The starting design is a 122-residue nanobody that sits against a mostly helical face of bacterial homoisocitrate dehydrogenase. All structures and binding changes here are computed predictions rather than measurements.

Target sequence: MPGANLGTRFAVFEAVHGSAPDIAGKGIANPIAVIRSAALLLEHVGHGAAGARIERAVIKTLQAGVGLTGDIGGTGTTATITDQIIKNLGA

Starting nanobody: QVQLQESGGGLVQAGGSLRLSCAVSGSGIIVILVDWYRQAPGKQRELVASLVITGDTKYADSVKGRFTITRDNAKNTVYLQMNSLKPEDTAVYYCHALILNGRPGHSLGQYWGQGTQVTVSS

Computed backbone of the complex, before any changes:
Amino acid sequence: MPGANLGTRFAVFEAVHGSAPDIAGKGIANPIAVIRSAALLLEHVGHGAAGARIERAVIKTLQAGVGLTGDIGGTGTTATITDQIIKNLGA
Amino acid sequence: QVQLQESGGGLVQAGGSLRLSCAVSGSGIIVILVDWYRQAPGKQRELVASLVITGDTKYADSVKGRFTITRDNAKNTVYLQMNSLKPEDTAVYYCHALILNGRPGHSLGQYWGQGTQVTVSS
């Protein structure tokens, strides 16, 4: 049953890769590693095209340099870089 | 913190329509993926439809052409429009989501709703 295994496939993915650690709730952490983990998880569960689109959006956001967090040279927040990534999904 | 609330289930005649809603609540969240699953008595839970933040969708073969998954980003709500309903569609329907939670920090998690009953009478 293809659909019956999605929850199990998510659980297996998390056991291998883990969740990203919490950084004190300051809202300035760079979420790219977690977003890229989501793209890999989407590939794992049969949404490979969507995963690839997310990866391309991350690259486009980094190339544009808008909304980036401080660790990669910007003045933005977790929210601003995430918003840019979503915008670059082709919305 | 993050909660999924299904609504819109009920009793409907074969050939009828229902629209299920999955409202996603929580602050600082990004909804990456929303699935609808269903579970009929004595059967395994099965995937019905998926919608990714990219707009990409998937449907079970048994519902293609009859069910449509959509979202309203302003309300953080995902809908399952179910047309041409059959008795075989009778099940508890569950919303499942993969959510990037920006608080505390940024974490990726899975969430399930409590389910909503859909009953299709012949």

Numbering runs sequentially along each chain, not by an antibody scheme. The binder's CDR1 loop rests on target F10, L42 and I86, and CDR2 meets target H47, A50, R53 and L89. CDR3 covers target F10 and a largely hydrophobic stretch from P31 to L41. Each trial alters the best design so far, called the parent.

Might we expect poorer binding from changing the binder's T to V at position 54, D to G at 56, L to Y at 100 and G to L at 105? T54 and D56 engage target A50 and R53, L100 contacts target V34 and I35, and G105 grazes the target loop around D22.

Yes, poorer binding is expected, and the variant has no reliable placement. Losing the salt bridge from D56 to target R53 may contribute, but the four effects cannot be separated.

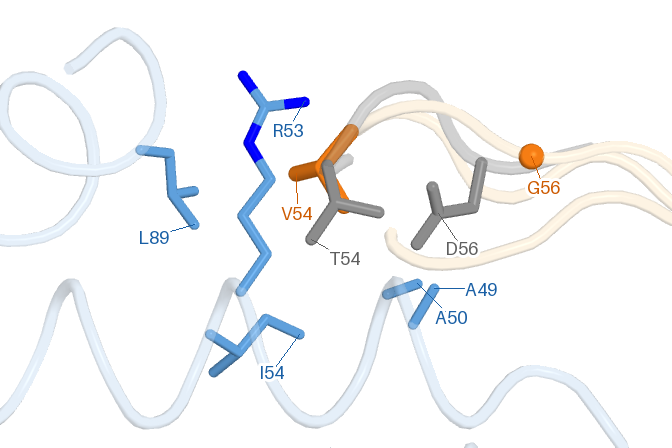
T to V at 54 and D to G at 56 near target A50 and R53, with old side chains gray, new ones orange and target residues blue. The close-ups each come from a single predicted structure, whose polar contacts are dashed; the text goes by what most predictions agree on, which may be fewer bonds.

Does D to S at position 56, alone, cost us anything? This aspartate lies against target A50 and pairs with target R53.

Yes, predicted binding falls, and the pose becomes uncertain. Serine is shorter and neutral, which suggests that an acid suits this spot beside an arginine.

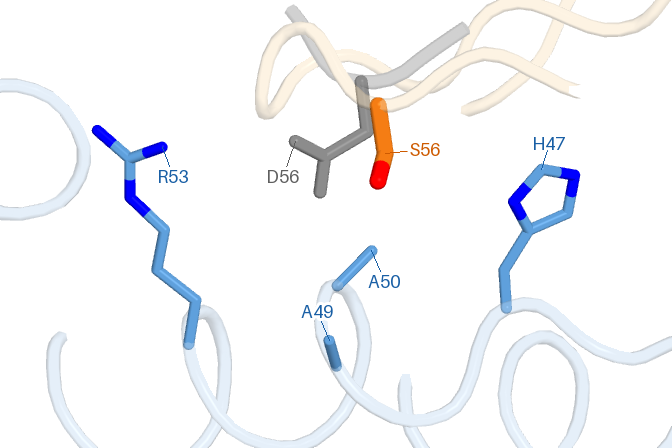
D to S at 56, with target H47, A50 and R53.

Does binding rise after I to R at position 53, where the CDR2 isoleucine leans on target L89?

No, it is predicted to fall. The new contacts are unclear, but a charged group is probably a poor partner for leucine.

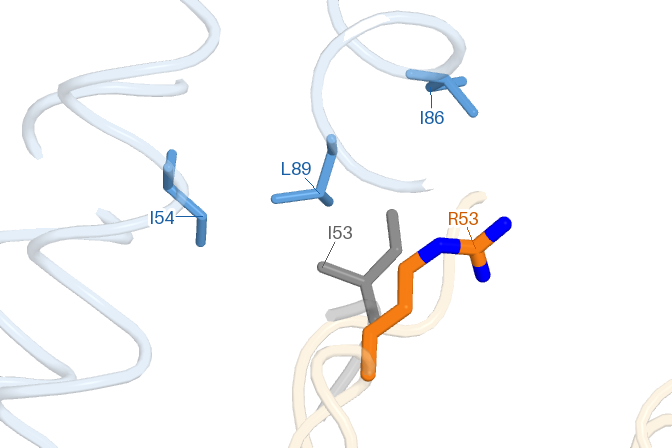
I to R at 53, with target I54, I86 and L89.

How is the favorability of binding affected by I to L at position 53, K to Y at 58, L to Y at 100 and G to T at 109? I53 touches target L89, K58 meets target H47 and hydrogen-bonds to the G46 backbone, and L100 touches target V34 and I35. G109 has no lasting partner.

It goes down in the prediction, leaving no dependable pose. Both variants carrying Y100 fare worse, though neither isolates it.

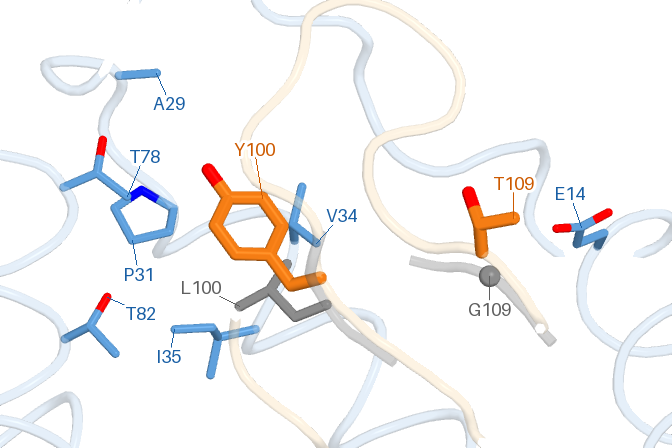
L to Y at 100 and G to T at 109, with target E14, V34 and I35.

Might P to G at position 104 weaken binding? This CDR3 proline only brushes target D22 and G25.

No, the variant is expected to bind better, and it becomes the parent. G104 makes no consistent contact, so contacts do not explain the gain. Glycine's flexibility may let the loop settle more comfortably.

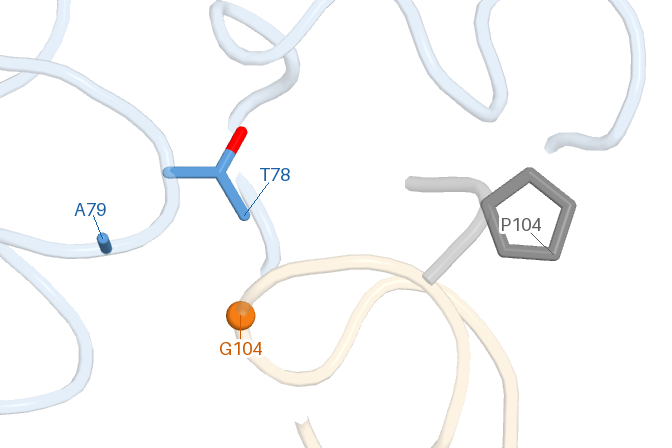
P to G at 104, with the old binder overlaid on the new pose near target T78 and A79.

Is there a cost to L to V at position 33, T to S at 54, D to E at 56 and H to R at 106? L33 contacts target F10 and L42, and T54 meets target A50 and R53. In this parent, D56 hydrogen-bonds to the target's A50 backbone, while H106 skims target residues including V34 and T78.

Yes, a large loss is predicted, with no clear pose. Trimmed side chains at 33 and 54 could loosen the packing, but no single change can be blamed.

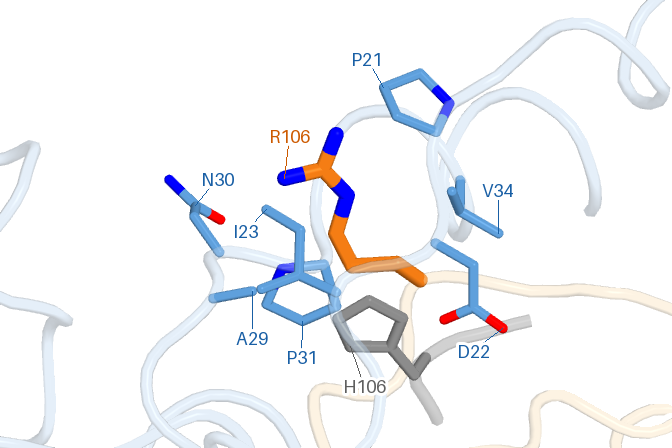
H to R at 106, with target D22, A29, P31 and V34.

Does binding rise with only D to E at position 56, lengthening the acid that touches target A50?

No, predicted binding stays about level, and the parent is kept. E56 retains the backbone hydrogen bond and adds one to target H47, while binder H106 gains one to target T78. Either acid seems acceptable, so the previous loss probably involves the other changes.

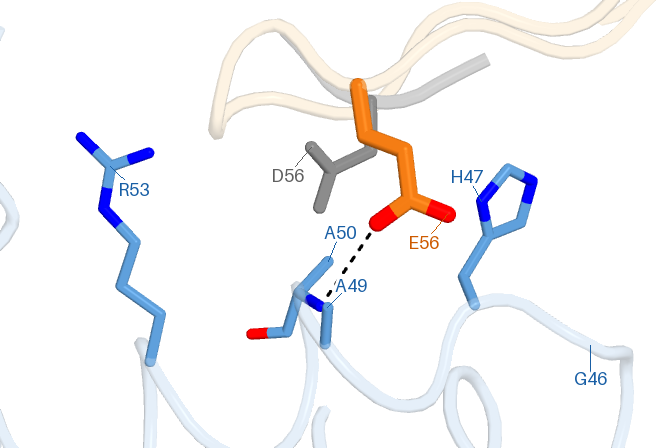
D to E at 56, with target H47, A50 and R53.

What happens to the favorability of binding with D to F at position 35, where the binder's aspartate just reaches target F10?

It drops sharply in the prediction, and the binder cannot be placed reliably. An aromatic pair sounds attractive, but there may be no room for another ring.

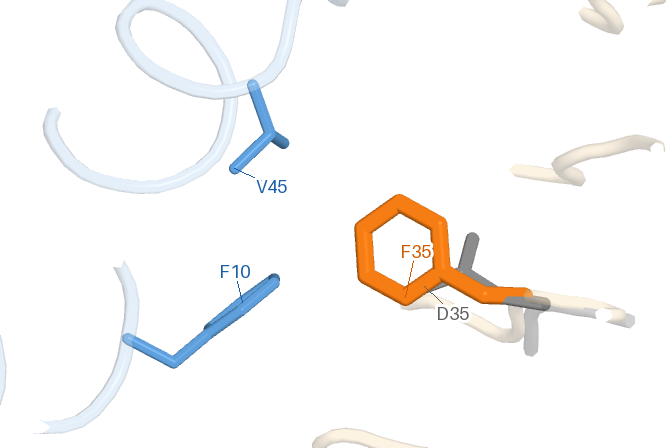
D to F at 35, overlaid on the parent's pose beside target F10 and V45.

Should we expect poorer binding from L to P at position 33, replacing the leucine that nestles against target F10 and L42?

Yes, far poorer binding is expected, with no settled pose. Proline offers less hydrophobic reach and restricts the backbone, and either could disrupt CDR1.

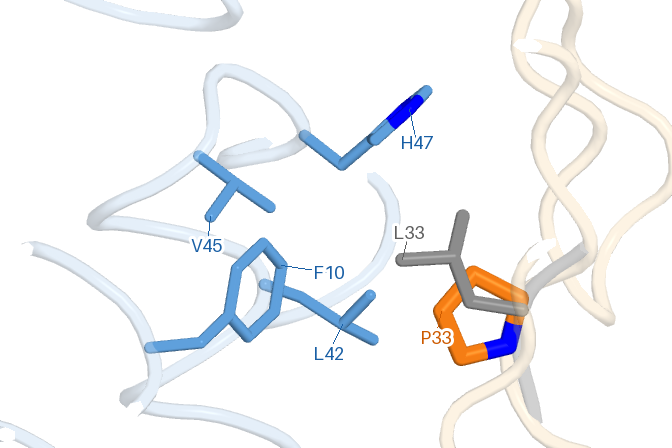
L to P at 33, overlaid on the parent's pose beside target F10 and L42.

Does S to G at position 50 cost anything, given that this serine now hardly meets target H47?

Yes, predicted binding falls steeply, and the pose is unresolved. So faint a contact does not explain the loss; serine may instead support the shape of CDR2.

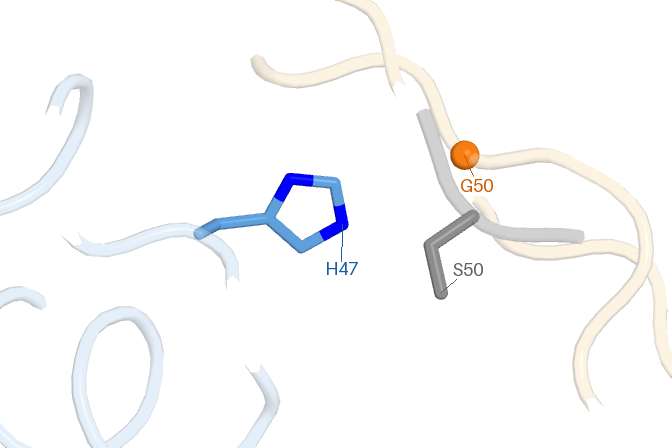
S to G at 50, with target H47.

Does binding rise after L to K at position 98, where the CDR3 leucine rests on target L41?

No, a large fall is predicted. There are no trustworthy new contacts to inspect, but burying a charge against this hydrophobic patch is likely to be costly.

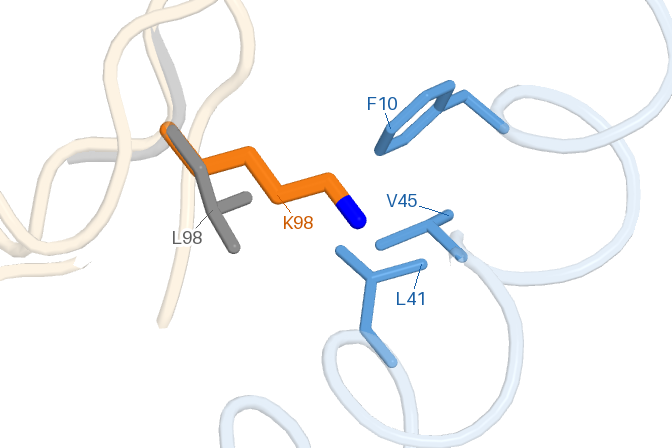
L to K at 98, overlaid on the parent's pose beside target F10, L41 and V45.

How does binding respond to I to M at position 30, the binder's contact with target I86?

It is predicted to become less favorable. M30 still touches I86, so the partner alone gives no explanation. Branched isoleucine may fit more snugly than flexible methionine.

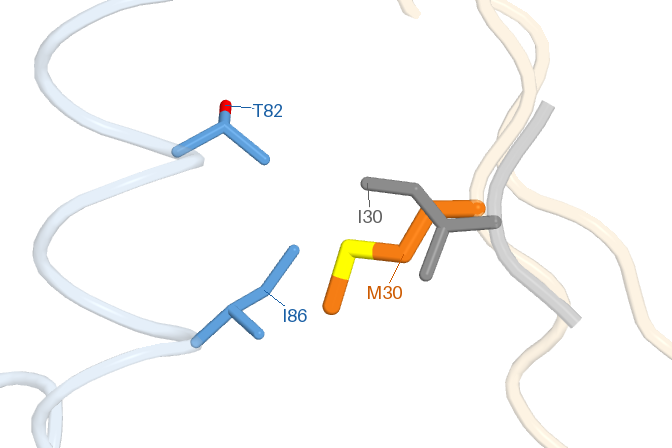
I to M at 30, with target T82 and I86.

Might S to K at position 50 give poorer binding, with lysine replacing the serine that grazes target H47?

Yes, much poorer binding is expected, and no convincing pose emerges. Since glycine also fares badly, this position seems to need a side chain, but a small one.

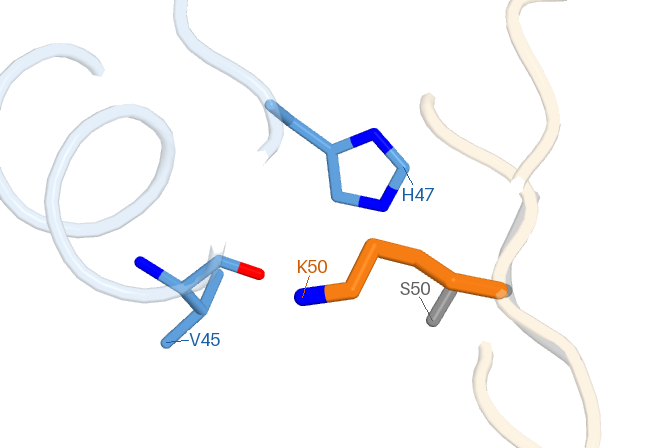
S to K at 50, overlaid on the parent's pose beside target V45 and H47.

Does G to L at position 102 cost us anything? This CDR3 glycine has no regular contact with the target.

No, it brings a large predicted gain, and this variant, still carrying G104, becomes the parent. L102 lies against target T78 and T82. Elsewhere, binder I32 picks up target A38, and D56 loses its hydrogen bond to target A50. Leucine probably helps by covering the nonpolar parts of the two threonines.

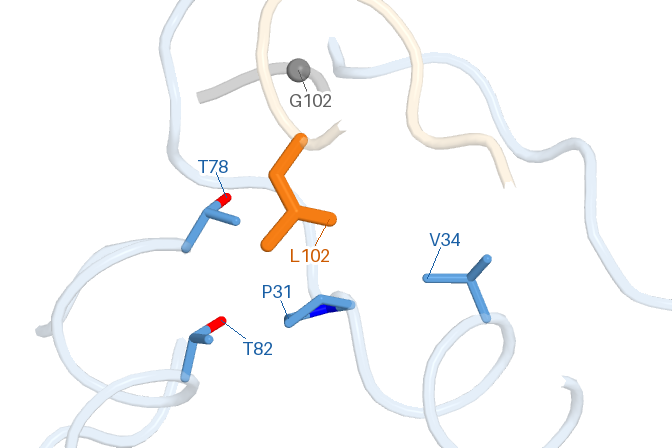
G to L at 102, with target P31, V34, T78 and T82.

Does binding rise after L to Q at position 100, H to K at 106, S to E at 107 and L to S at 108? L100 contacts target V34, which S107 merely brushes. H106 covers target A29, P31, V34 and T78, and L108 meets target S37 and A38.

No, it falls heavily in the prediction, leaving the placement uncertain. Together, these polar and charged side chains probably strip away hydrophobic packing around target V34.

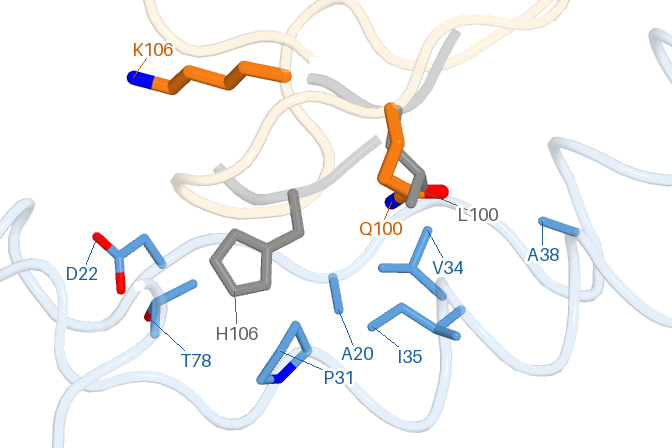
H to K at 106 and L to Q at 100, overlaid on the parent's pose near target P31, V34 and I35.

How is the favorability of binding affected by G to A at position 105, H to F at 106, L to I at 108 and Q to G at 110? G105 grazes target D22, H106 covers target A29, P31, V34 and T78, L108 meets target S37 and A38, and Q110 touches target F10.

It goes up in the prediction, and all four changes are kept. F106 holds histidine's partners and adds target N30, while I108 contacts target V34, A38 and L41. A105 lightly touches target S19 and D22, G110 just reaches target E14, and binder L33 gains target H47. Fuller nonpolar coverage plausibly helps, though the credit belongs to the group.

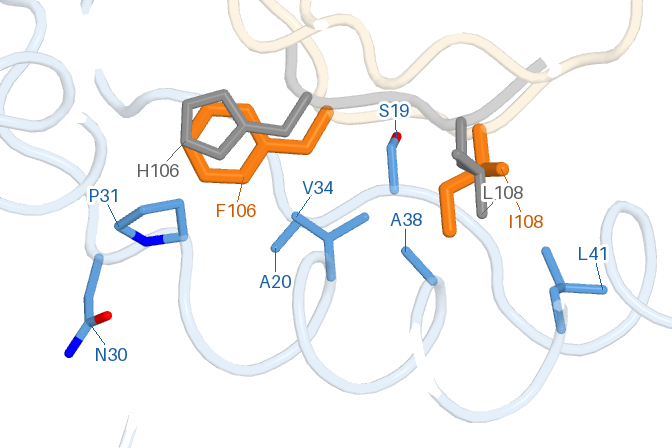
H to F at 106 and L to I at 108, with target N30, P31, V34, A38 and L41.

The best design overall carries L102, G104, A105, F106, I108 and G110. It has a confidently modelled interface and is predicted to bind far better than the start.

Final nanobody: QVQLQESGGGLVQAGGSLRLSCAVSGSGIIVILVDWYRQAPGKQRELVASLVITGDTKYADSVKGRFTITRDNAKNTVYLQMNSLKPEDTAVYYCHALILNLRGAFSIGGYWGQGTQVTVSS

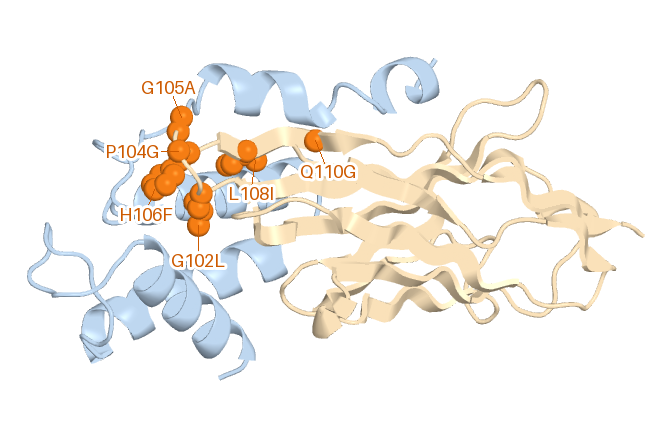
The final complex, with the target pale blue, the binder pale orange and side chains that differ from the start as orange spheres.

Against this target, the predictions favor a broad hydrophobic surface with a few polar anchors. Binder I30, I32, L33, V52, I53 and L98 cover nonpolar target residues including F10, L41, L42, I86 and L89. In CDR3, L100, F106 and I108 surround target V34, leucine at 102 extends the interface over target T78 and T82, and glycine is preferred to proline at 104.

Among the binder's polar positions, the predictions favor an acid at 56, near target R53, and a small serine at 50. The final model also has T54 hydrogen-bonded to target R53, K58 to the target's G46 backbone, and D35 and Y37 engaging target R9. The predictions argue against positive charge at binder positions 50, 53 and 98, glycine at 50, proline at 33, phenylalanine at 35, methionine at 30, and making the CDR3 face broadly polar.